# A nanobody against an Enterococcus AraC-type protein

The starting design is a 121-residue nanobody that sits against its target mainly through the CDR3 loop, with help from CDR1. The target is an Enterococcus protein containing an AraC-type arabinose-binding/dimerisation domain, and its sequence here may cover just one domain.

Target: MPSYCQIISSALPLSLESIGNDWIQKTIERPNGYPLYHWVQTTSGEGEILIEGQTITLSEGQGILIPPHMPHSYKSIDSWHTCFATFNGTIQERIPKILGTDQWVLGENTTKFSYTQWIEETLEKYESHQINSLTTSKDVYSFLQQLSFGNVRTPMKIA

Starting design: QVQLVESGGGLVQPGGSLRLSCAASGITSFISIMGWYRQAPGKQRELVARSLSGGKTDYADSVKGRFTISRDNDKSTVYLQMNSLKPEDTAVYYCNIRQVPFPPLPDEDSWGQGTQVTVSS

A model of the two together, with the target as the first chain:
């Protein structure tokens, strides 16, 4: 069952703008990109991201963080299901400094950190009315730090 | 469904001013981009002005300094103030809204029927 939580960003440095799970992912073309940093991750099946002339396969547990306005397409390959998160905040333009790159970033679940579990737990907090904006802001920083730290990514490029 | 109601077009002399309005209804996405495009006879439709998320604006080079886009979110209305009009501004002007839903969903474009702007003596 797809779900959606949207947070009106306040004066917090980093914030979760929206988050969702259990999406049956269709093929989508985005020649103008998406207006926020967003994470898309395969929860089952398989899809591809077409971005900067490359085709990147996302198998189960694999995801990509895509910068704002970067053109891309989602291509559904095999019963593709996804989860997602979008990010904003007063220092959102500094996210490249946190990541160590201004390009797209690959990531996958590990035994030490699961992006899909993070998304599931965050949605549960919204459903149970246990969400706290300061805690969520901290957790977004931790999410981005995990991507800068334990992922497979493209070499840094000047945007 | 998104419905767009345009108004404010007409005939004006060179150097004159017009203000276009476009009222939108049925917007469902948190993020939406509203703007104006124009199409002169025999030419392709081109961007004139666009109100981006976060209050940013985007203008075609040919109208910078003469045209101003503004947006009234309470009325779901976008305006185009056109000053110092020139004969080359003559075109049908179209209101556009692009709804940008969640990442799993595609963008949705909606267009008005257009309003004629004619600049001639």
């Amino acid at each position: 069952m797809p779900s959606y939580c949207q947070i009106i960003s306040s004066a917090l440095p980093l914030s979760l703008e929206s988050i969702g799970n259990d999406w049956i992912q269709k093929t989508i073309e985005r020649p103008n990109g998406y207006p926020l940093y967003h994470w898309v991750q395969t929860t089952s099946g398989e899809g591809e991201i077409l971005i900067e002339g490359q085709t990147i396969t996302l198998s189960e547990g694999q995801g990509i963080l895509i910068p704002p306005h970067m053109p891309h397409s989602y291509k559904s390959i095999d019963s593709w299901h996804t989860c997602f998160a979008t990010f904003n905040g007063t220092i959102q333009e500094r996210i490249p400094k946190i990541l160590g790159t201004d390009q797209w970033v690959l990531g996958e679940n590990t035994t030490k950190f699961s992006y899909t579990q993070w998304i599931e737990e965050t949605l549960e907090k919204y459903e149970s009315h246990q969400i706290n904006s300061l805690t969520t802001s901290k957790d977004v920083y931790s999410f981005l730090q995990q991507l800068s730290f334990g992922n497979v990514r493209t070499p840094m490029k000047i945007a | 469904q998104v419905q767009l109601v345009e108004s404010g077009g007409g005939l004006v002399q060179p150097g004159g001013s017009l203000r276009l309005s476009c009222a939108a209804s049925g917007i469902t996405s948190f993020i939406s981009i509203m703007g104006w495009y124009r199409q002169a006879p025999g030419k392709q439709r081109e961007l004139v002005a666009r109100s981006l998320s976060g209050g940013k604006t985007d203008y075609a080079d040919s109208v910078k300094g003469r045209f101003t886009i503004s947006r009234d979110n309470d009325k779901s209305t976008v305006y185009l103030q056109m000053n110092s009009l020139k004969p080359e501004d003559t075109a049908v002007y179209y209101c556009n809204i692009r709804q940008v839903p969640f990442p799993p969903l595609p963008d949705e474009d909606s267009w008005g029927q257009g309003t004629q702007v004619t600049v001639s003596s």

Numbering is sequential along each chain, not by an antibody scheme. However believable they look, all structures and binding effects here are computed, not measured.

The binder's F102, P103 and P104 gather around the target's F84, while the backbone of CDR3 hydrogen-bonds to target Q25, R30 and Y34. In CDR1, F30 and I31 cover target Q6, I8, P35 and L36. Each candidate changes the binder and is compared with the baseline, the best design so far.

## The CDR3 tip and its surroundings

Problem 1. True or false: compared with the baseline, P104V, P106Y and D107E change predicted binding very little.

Solution. False; predicted binding deteriorates sharply. In the baseline, P104 rests against target W23 and F84, P106 meets target I28, and D107 grazes target R30 and G33. The candidate has no reliable placement, so its contacts are unknown. Removing two prolines may loosen the loop.

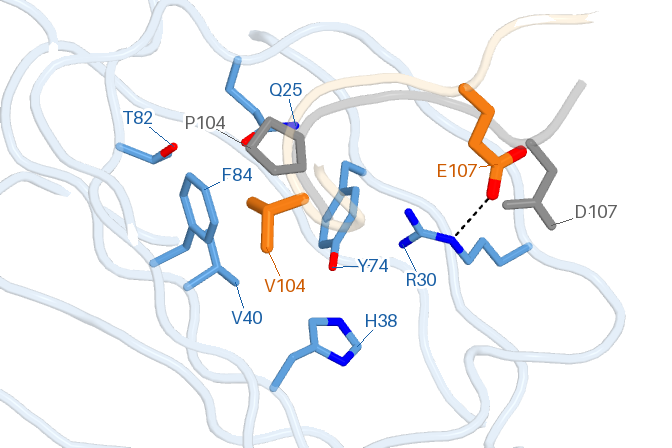
P104V and D107E with target Q25, R30, Y74 and F84; old side chains are gray, new ones orange and target residues blue. Here and below, any dashes link polar atoms that lie close in one sampled model; the text counts only contacts that most of the models share.

Problem 2. Could I31F, F102Y and P106W cost the binder some of its predicted grip?

Solution. Yes, the modelled grip loosens greatly. I31 lies against target P35 and L36, and F102 against target Y4, S18 and F84. All three replacements are bulkier, so crowding is plausible, but the new complex is too uncertain to show it.

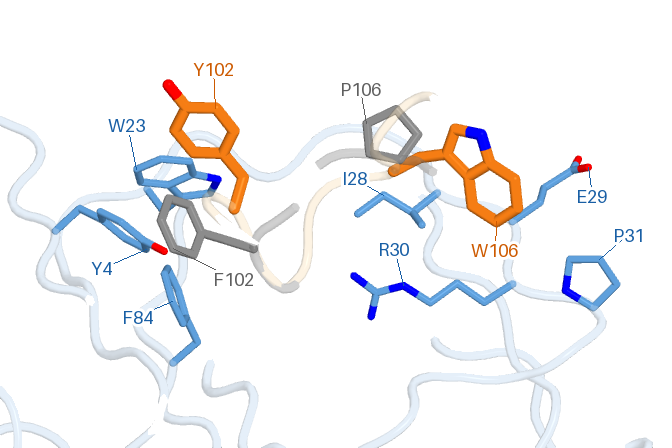
F102Y and P106W with target Y4, W23, I28 and F84.

Problem 3. Is the P103S, L105W, P106L candidate a predicted improvement over the baseline?

Solution. No, it is a large predicted step backward. P103 nestles among target Y34, H38, F84 and T86, and L105 leans on target W23. Serine offers less nonpolar surface, and tryptophan needs more room. Either could matter, though no dependable arrangement emerges.

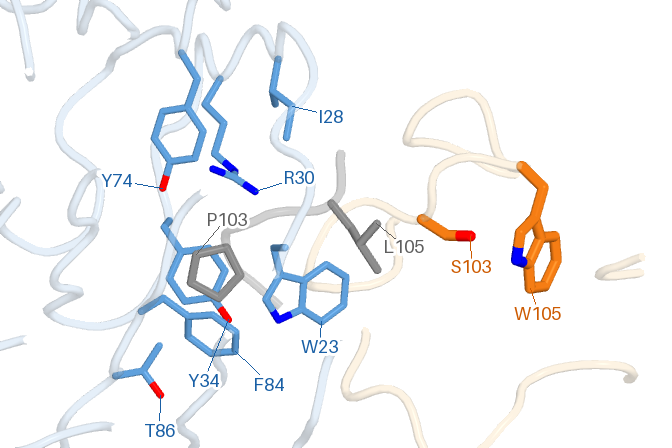
L105W and P103S, overlaid on the baseline's pose, with target W23, R30, Y34 and F84.

Problem 4. Is predicted binding impaired by F30R, P103I and D107L?

Solution. Yes, severely impaired in the model, with the binder's position unresolved. F30R puts a charge where a ring covered target Q6 and I8, and D107L removes an acid near target R30. Isoleucine keeps position 103 nonpolar but lacks the proline ring that restrains the backbone.

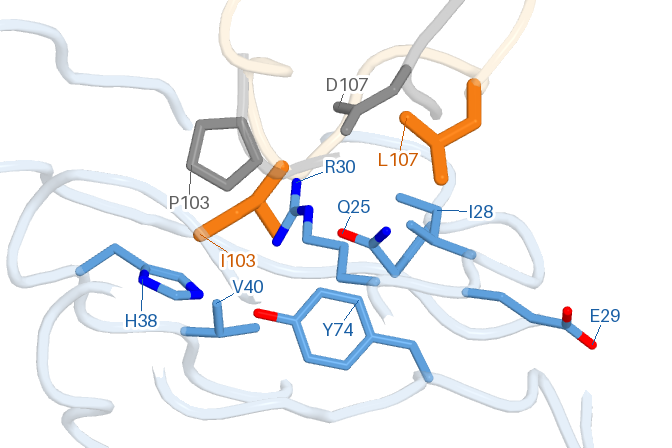
P103I and D107L with target Q25, R30, H38 and Y74.

Problem 5. Would F102M, P104K and P106Y likely compromise the binder's hold?

Solution. Yes, the predicted hold is badly compromised. F102 and P104 both touch target F84, and their compact rings give way to long, flexible chains. These may suit that aromatic surface poorly, but no trustworthy complex is available to check.

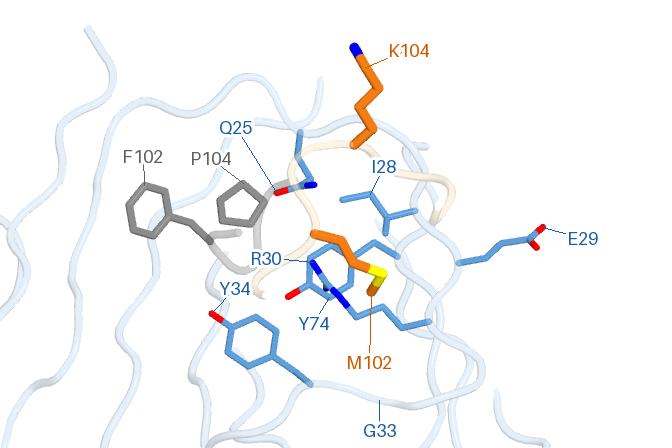
F102M and P104K, overlaid on the baseline's pose, with target Q25, R30, Y34 and Y74.

## Along CDR3 and across to CDR1

Problem 6. Do R98I, V100I and P104G favour binding or disfavour it?

Solution. They are predicted to disfavour it, clearly though not drastically. R98 only brushes target N32, and V100 lies against target Y34 and P35. The new fit is uncertain, but glycine at 104 leaves no side chain to meet target W23 and F84.

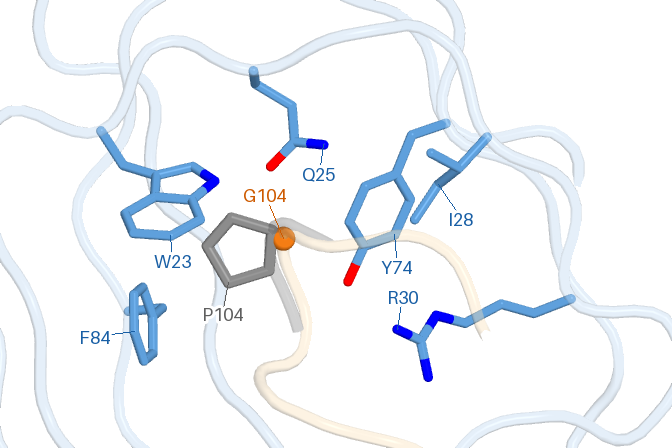
P104G with target W23, Q25, Y74 and F84.

Problem 7. True or false: F30R, R98A and P101R change predicted binding very little.

Solution. False; predicted binding deteriorates greatly. The binder again gives up its ring beside target Q6 and I8. P101 hydrogen-bonds to target Y34 through its backbone, which arginine could also do. With no credible pose, the cause cannot be assigned.

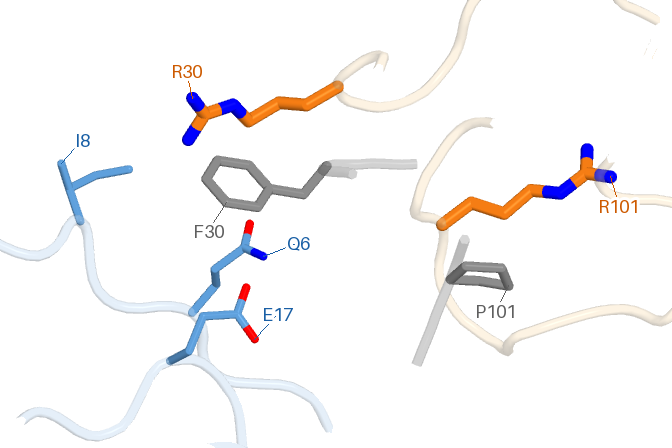
F30R and P101R, overlaid on the baseline's pose, with target Q6, I8 and E17.

Problem 8. Could F102W, P104E and D107K cost the binder some of its predicted grip?

Solution. Yes, the modelled grip loosens markedly. F102W enlarges the ring against target F84, P104E brings an acid to the same surface, and D107K puts a positive charge near target R30. Crowding or repulsion could contribute, but the resulting contacts are undefined.

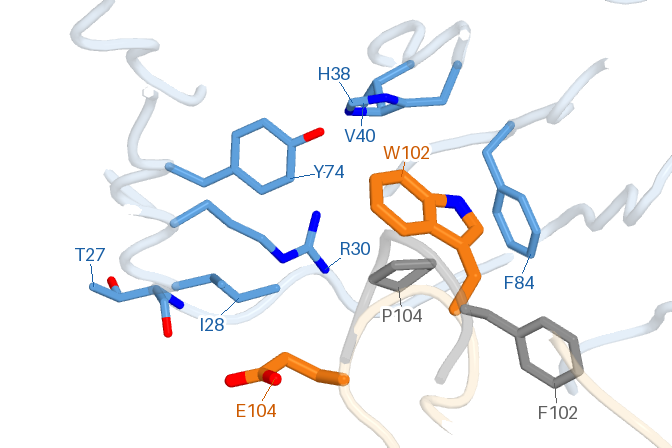
F102W and P104E with target R30, H38, Y74 and F84.

Problem 9. Is the S32L, V100A, P101R candidate a predicted improvement over the baseline?

Solution. Yes, a clear predicted improvement, and all three changes are carried forward. S32 had no lasting contact, whereas leucine reaches target P35. A100 still meets target Y34 and P35, and R101 keeps the backbone bond to target Y34. The binder's F30 trades target I8 for P35 and L36, while its I31 leaves P35.

Added nonpolar cover around target P35 may explain the gain, though no change is tested alone. P101R also appeared in candidate 7, so its accompanying changes evidently matter.

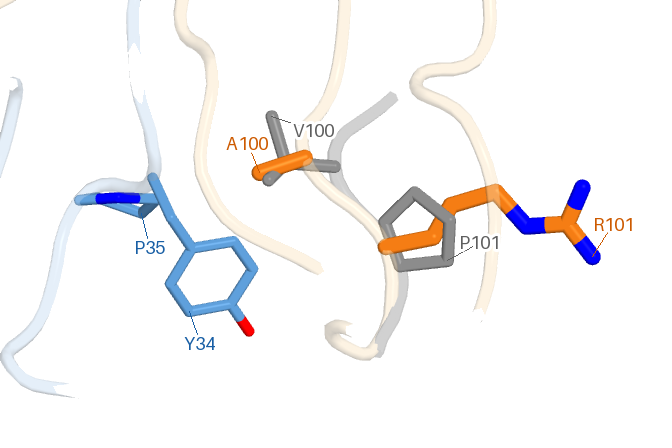
V100A and P101R with target Y34 and P35.

## CDR3 and the flanking loops

Problem 10. Is predicted binding impaired by I33A, S53T and P106Y?

Solution. Yes, heavily impaired in the model. I33 only skims target N32, and S53, in CDR2, skims target H69. The candidate cannot be placed with assurance, and those faint contacts explain little. Swapping the proline beside target I28 for a large ring is a recurring suspect.

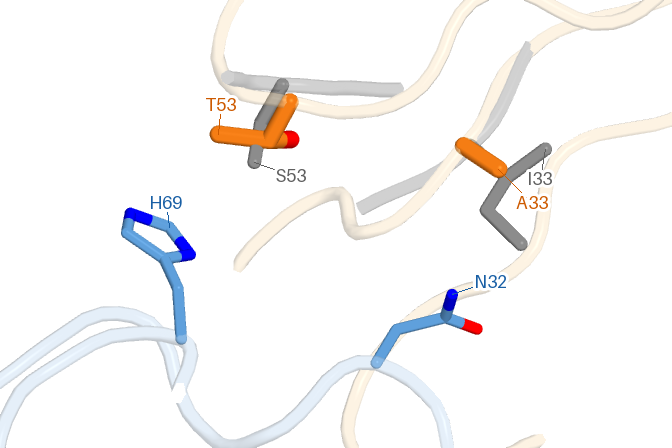
S53T and I33A, overlaid on the baseline's pose, with target N32 and H69.

Problem 11. Would A100S, P103W and D107E likely compromise the binder's hold?

Solution. Yes, the predicted hold is much weaker, with no settled pose. Tryptophan may be too large for the space P103 fills by target Y34 and H38. In this baseline, D107 forms a salt bridge with target R30; glutamate keeps the charge but alters its reach.

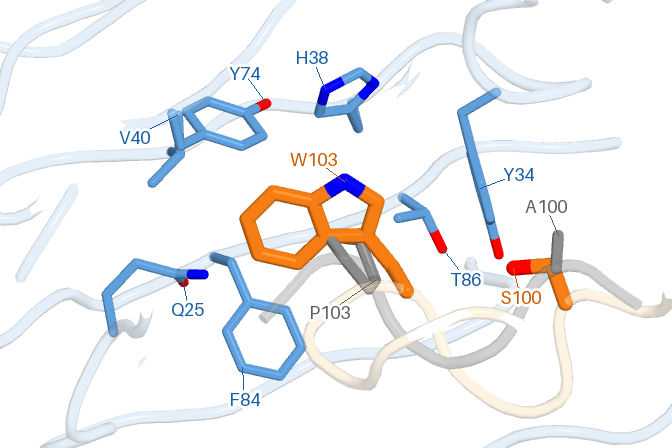
P103W and A100S with target Y34, H38, F84 and T86.

Problem 12. Do L32V, F102Y and P106W favour binding or disfavour it?

Solution. They strongly disfavour predicted binding. Valine shortens the side chain that reaches target P35, while the other two changes repeat a pair from candidate 2. That pair may fit poorly by target F84 and I28, though neither candidate yields a reliable structure.

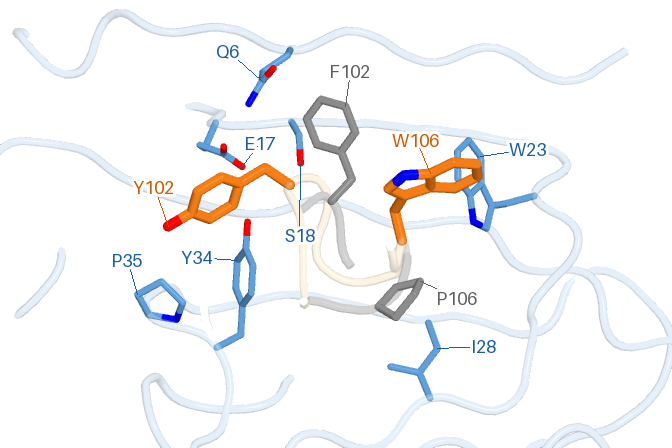
F102Y and P106W with target S18, W23, I28 and P35.

Problem 13. True or false: T28I, F102Y and D107W change predicted binding very little.

Solution. False; predicted binding deteriorates steeply. The binder's T28 has no consistent contact to lose. Tryptophan at 107, however, cannot form the salt bridge with target R30, and tyrosine adds a hydroxyl near target S18 and F84. How the candidate would sit remains unclear.

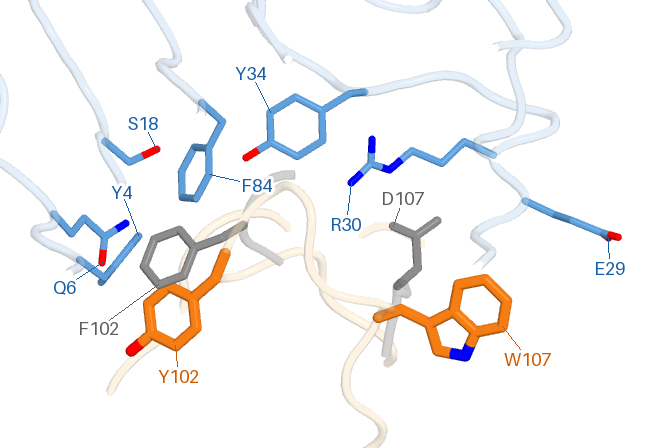
F102Y and D107W with target S18, R30, Y34 and F84.

Problem 14. Could S53R, F102Y and L105M cost the binder some of its predicted grip?

Solution. Yes, the modelled grip loosens considerably, and the placement is doubtful. S53R brings a long, charged chain toward target H69, while L105M is a mild swap beside target W23. F102Y has now accompanied several losses, which suggests, without proving, that its hydroxyl is unwelcome.

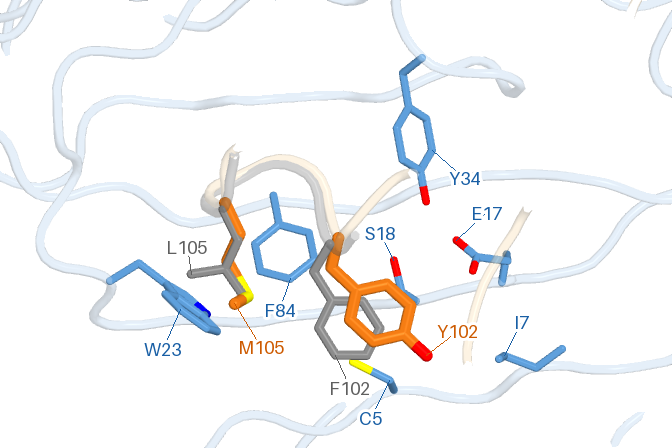
F102Y and L105M with target S18, W23, Y34 and F84.

Problem 15. Is the F30Y, F102V, P103F candidate a predicted improvement over the baseline?

Solution. No, it is a long step backward in prediction. The binder's F30 touches target E17, P35 and L36, and F102 and P103 share target F84. Shrinking 102 while enlarging 103 may spoil their fit, but the model offers no firm replacement contacts.

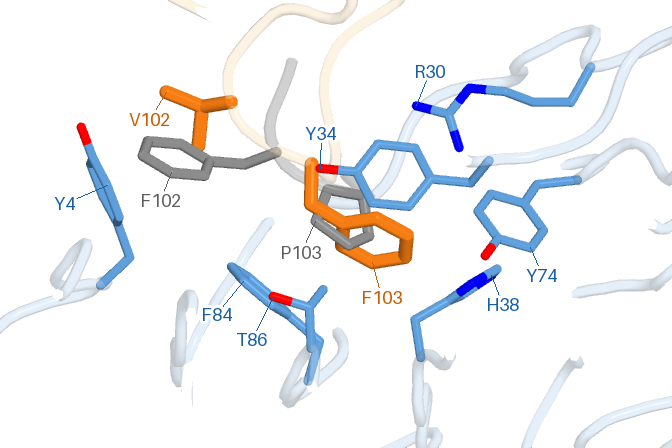
P103F and F102V with target Y34, H38, F84 and T86.

## Around target Q25, R30 and H69

Problem 16. Is predicted binding impaired by F30G, P104N and L105D?

Solution. Not at all; predicted binding is greatly enhanced, and this candidate becomes the baseline. N104 gives up proline's contact with target W23 but keeps F84 and the backbone bond to Q25. It adds hydrogen bonds to target Q25 and T82 and nestles against Y74. D105 preserves leucine's contact with target W23 and backbone bond to R30.

The binder's G30 only grazes target Y34 and P35. Its S29 now meets target E17, its L32 moves from target P35 to R30 and Y34, and its A100 stops packing against Y34 and P35. Asparagine's short amide plausibly suits the polar groups here, and glycine may let CDR1 resettle, but the credit belongs to the set.

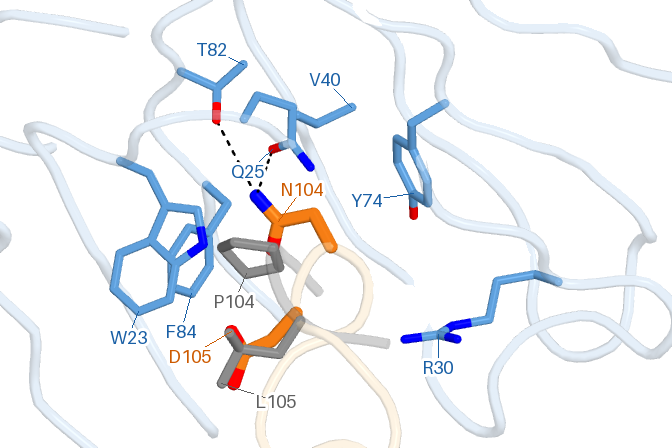
P104N and L105D with target W23, Q25, R30, Y74 and T82.

Problem 17. Would T28D, S53D and R101D likely compromise the binder's hold?

Solution. Yes, the predicted hold is seriously compromised. In this baseline, S53 hydrogen-bonds to target H69 and the backbone of N32; aspartate loses both and touches target P35 instead. Neighbouring G54 also loses its backbone bond to target H69.

D101 keeps arginine's backbone bond to target Q6 but loses the bonds to Y4 and Y34. D28 gives up a faint touch on target Q6. Although P103 gains contact with target F84, the lost hydrogen bonds probably outweigh it.

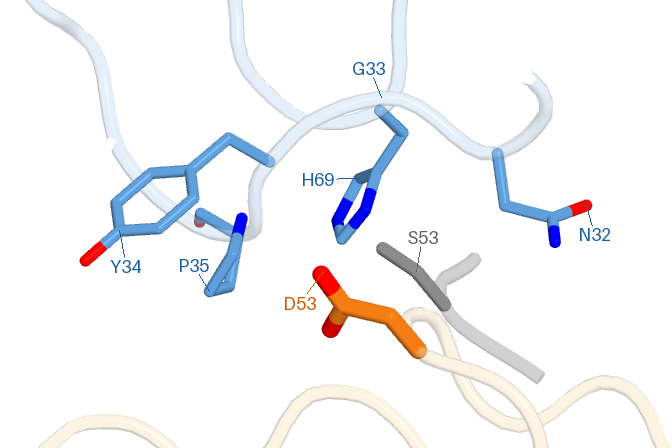
S53D with target N32, P35 and H69.

Problem 18. Do G54S, N104Q and D105L favour binding or disfavour it?

Solution. They are predicted to disfavour it strongly. S54 touches target H69 but lacks glycine's backbone bond to it. The longer Q104 still bonds to target Q25, exchanges the T82 bond for one to Y74, and reaches W23. L105 makes the same contacts as aspartate.

The binder's S29, L32 and S53 also lose packing against target E17, R30 and N32, respectively. Precise geometry appears to matter more than simply keeping an amide at 104, although the three changes cannot be separated.

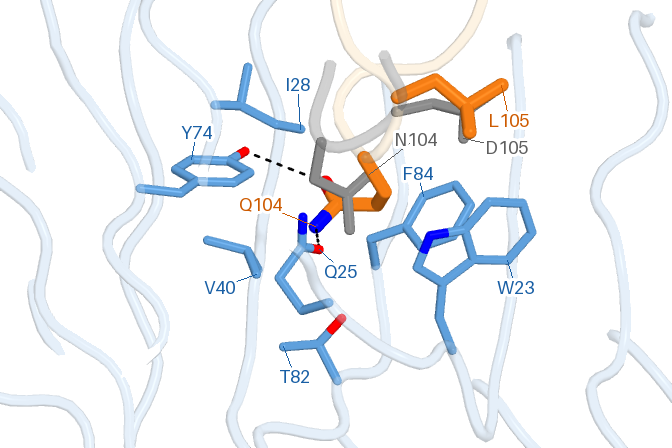
N104Q and D105L with target W23, Q25, Y74 and T82.

## What the target wants

Candidate 16 is the best overall. It carries F30G, S32L, V100A, P101R, P104N and L105D, has a confidently modelled interface, and is predicted to bind far better than the starting design.

Final design: QVQLVESGGGLVQPGGSLRLSCAASGITSGILIMGWYRQAPGKQRELVARSLSGGKTDYADSVKGRFTISRDNDKSTVYLQMNSLKPEDTAVYYCNIRQARFPNDPDEDSWGQGTQVTVSS

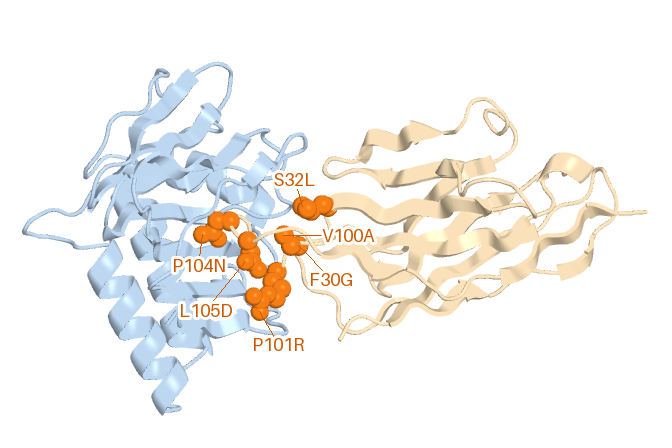
The whole final complex, with the target pale blue, the binder pale orange and side chains that differ from the start as orange spheres.

The predictions favour an interface carried by CDR3 positions 100 to 107. They favour phenylalanine at 102 against target Y4, W23 and F84, and prolines at 103 and 106, by target Y34 and I28 respectively. A short amide at 104 reaches target Q25 and T82. Alanine at 100 and arginine at 101 bond to target Y34 through their backbones, with the arginine also reaching Y4. Aspartates at 105 and 107 hold target R30, through a backbone bond and a salt bridge respectively.

On the binder's flanks, the predictions favour glycine at 30, leucine at 32, and the small S53 and G54 beside target N32 and H69.

They disfavour candidates that replace F102, P103, P106 or D107, put long side chains at 104, or place a charge at 53. Because every change came in a group, these are patterns across candidates, and the effect of any one residue remains an inference.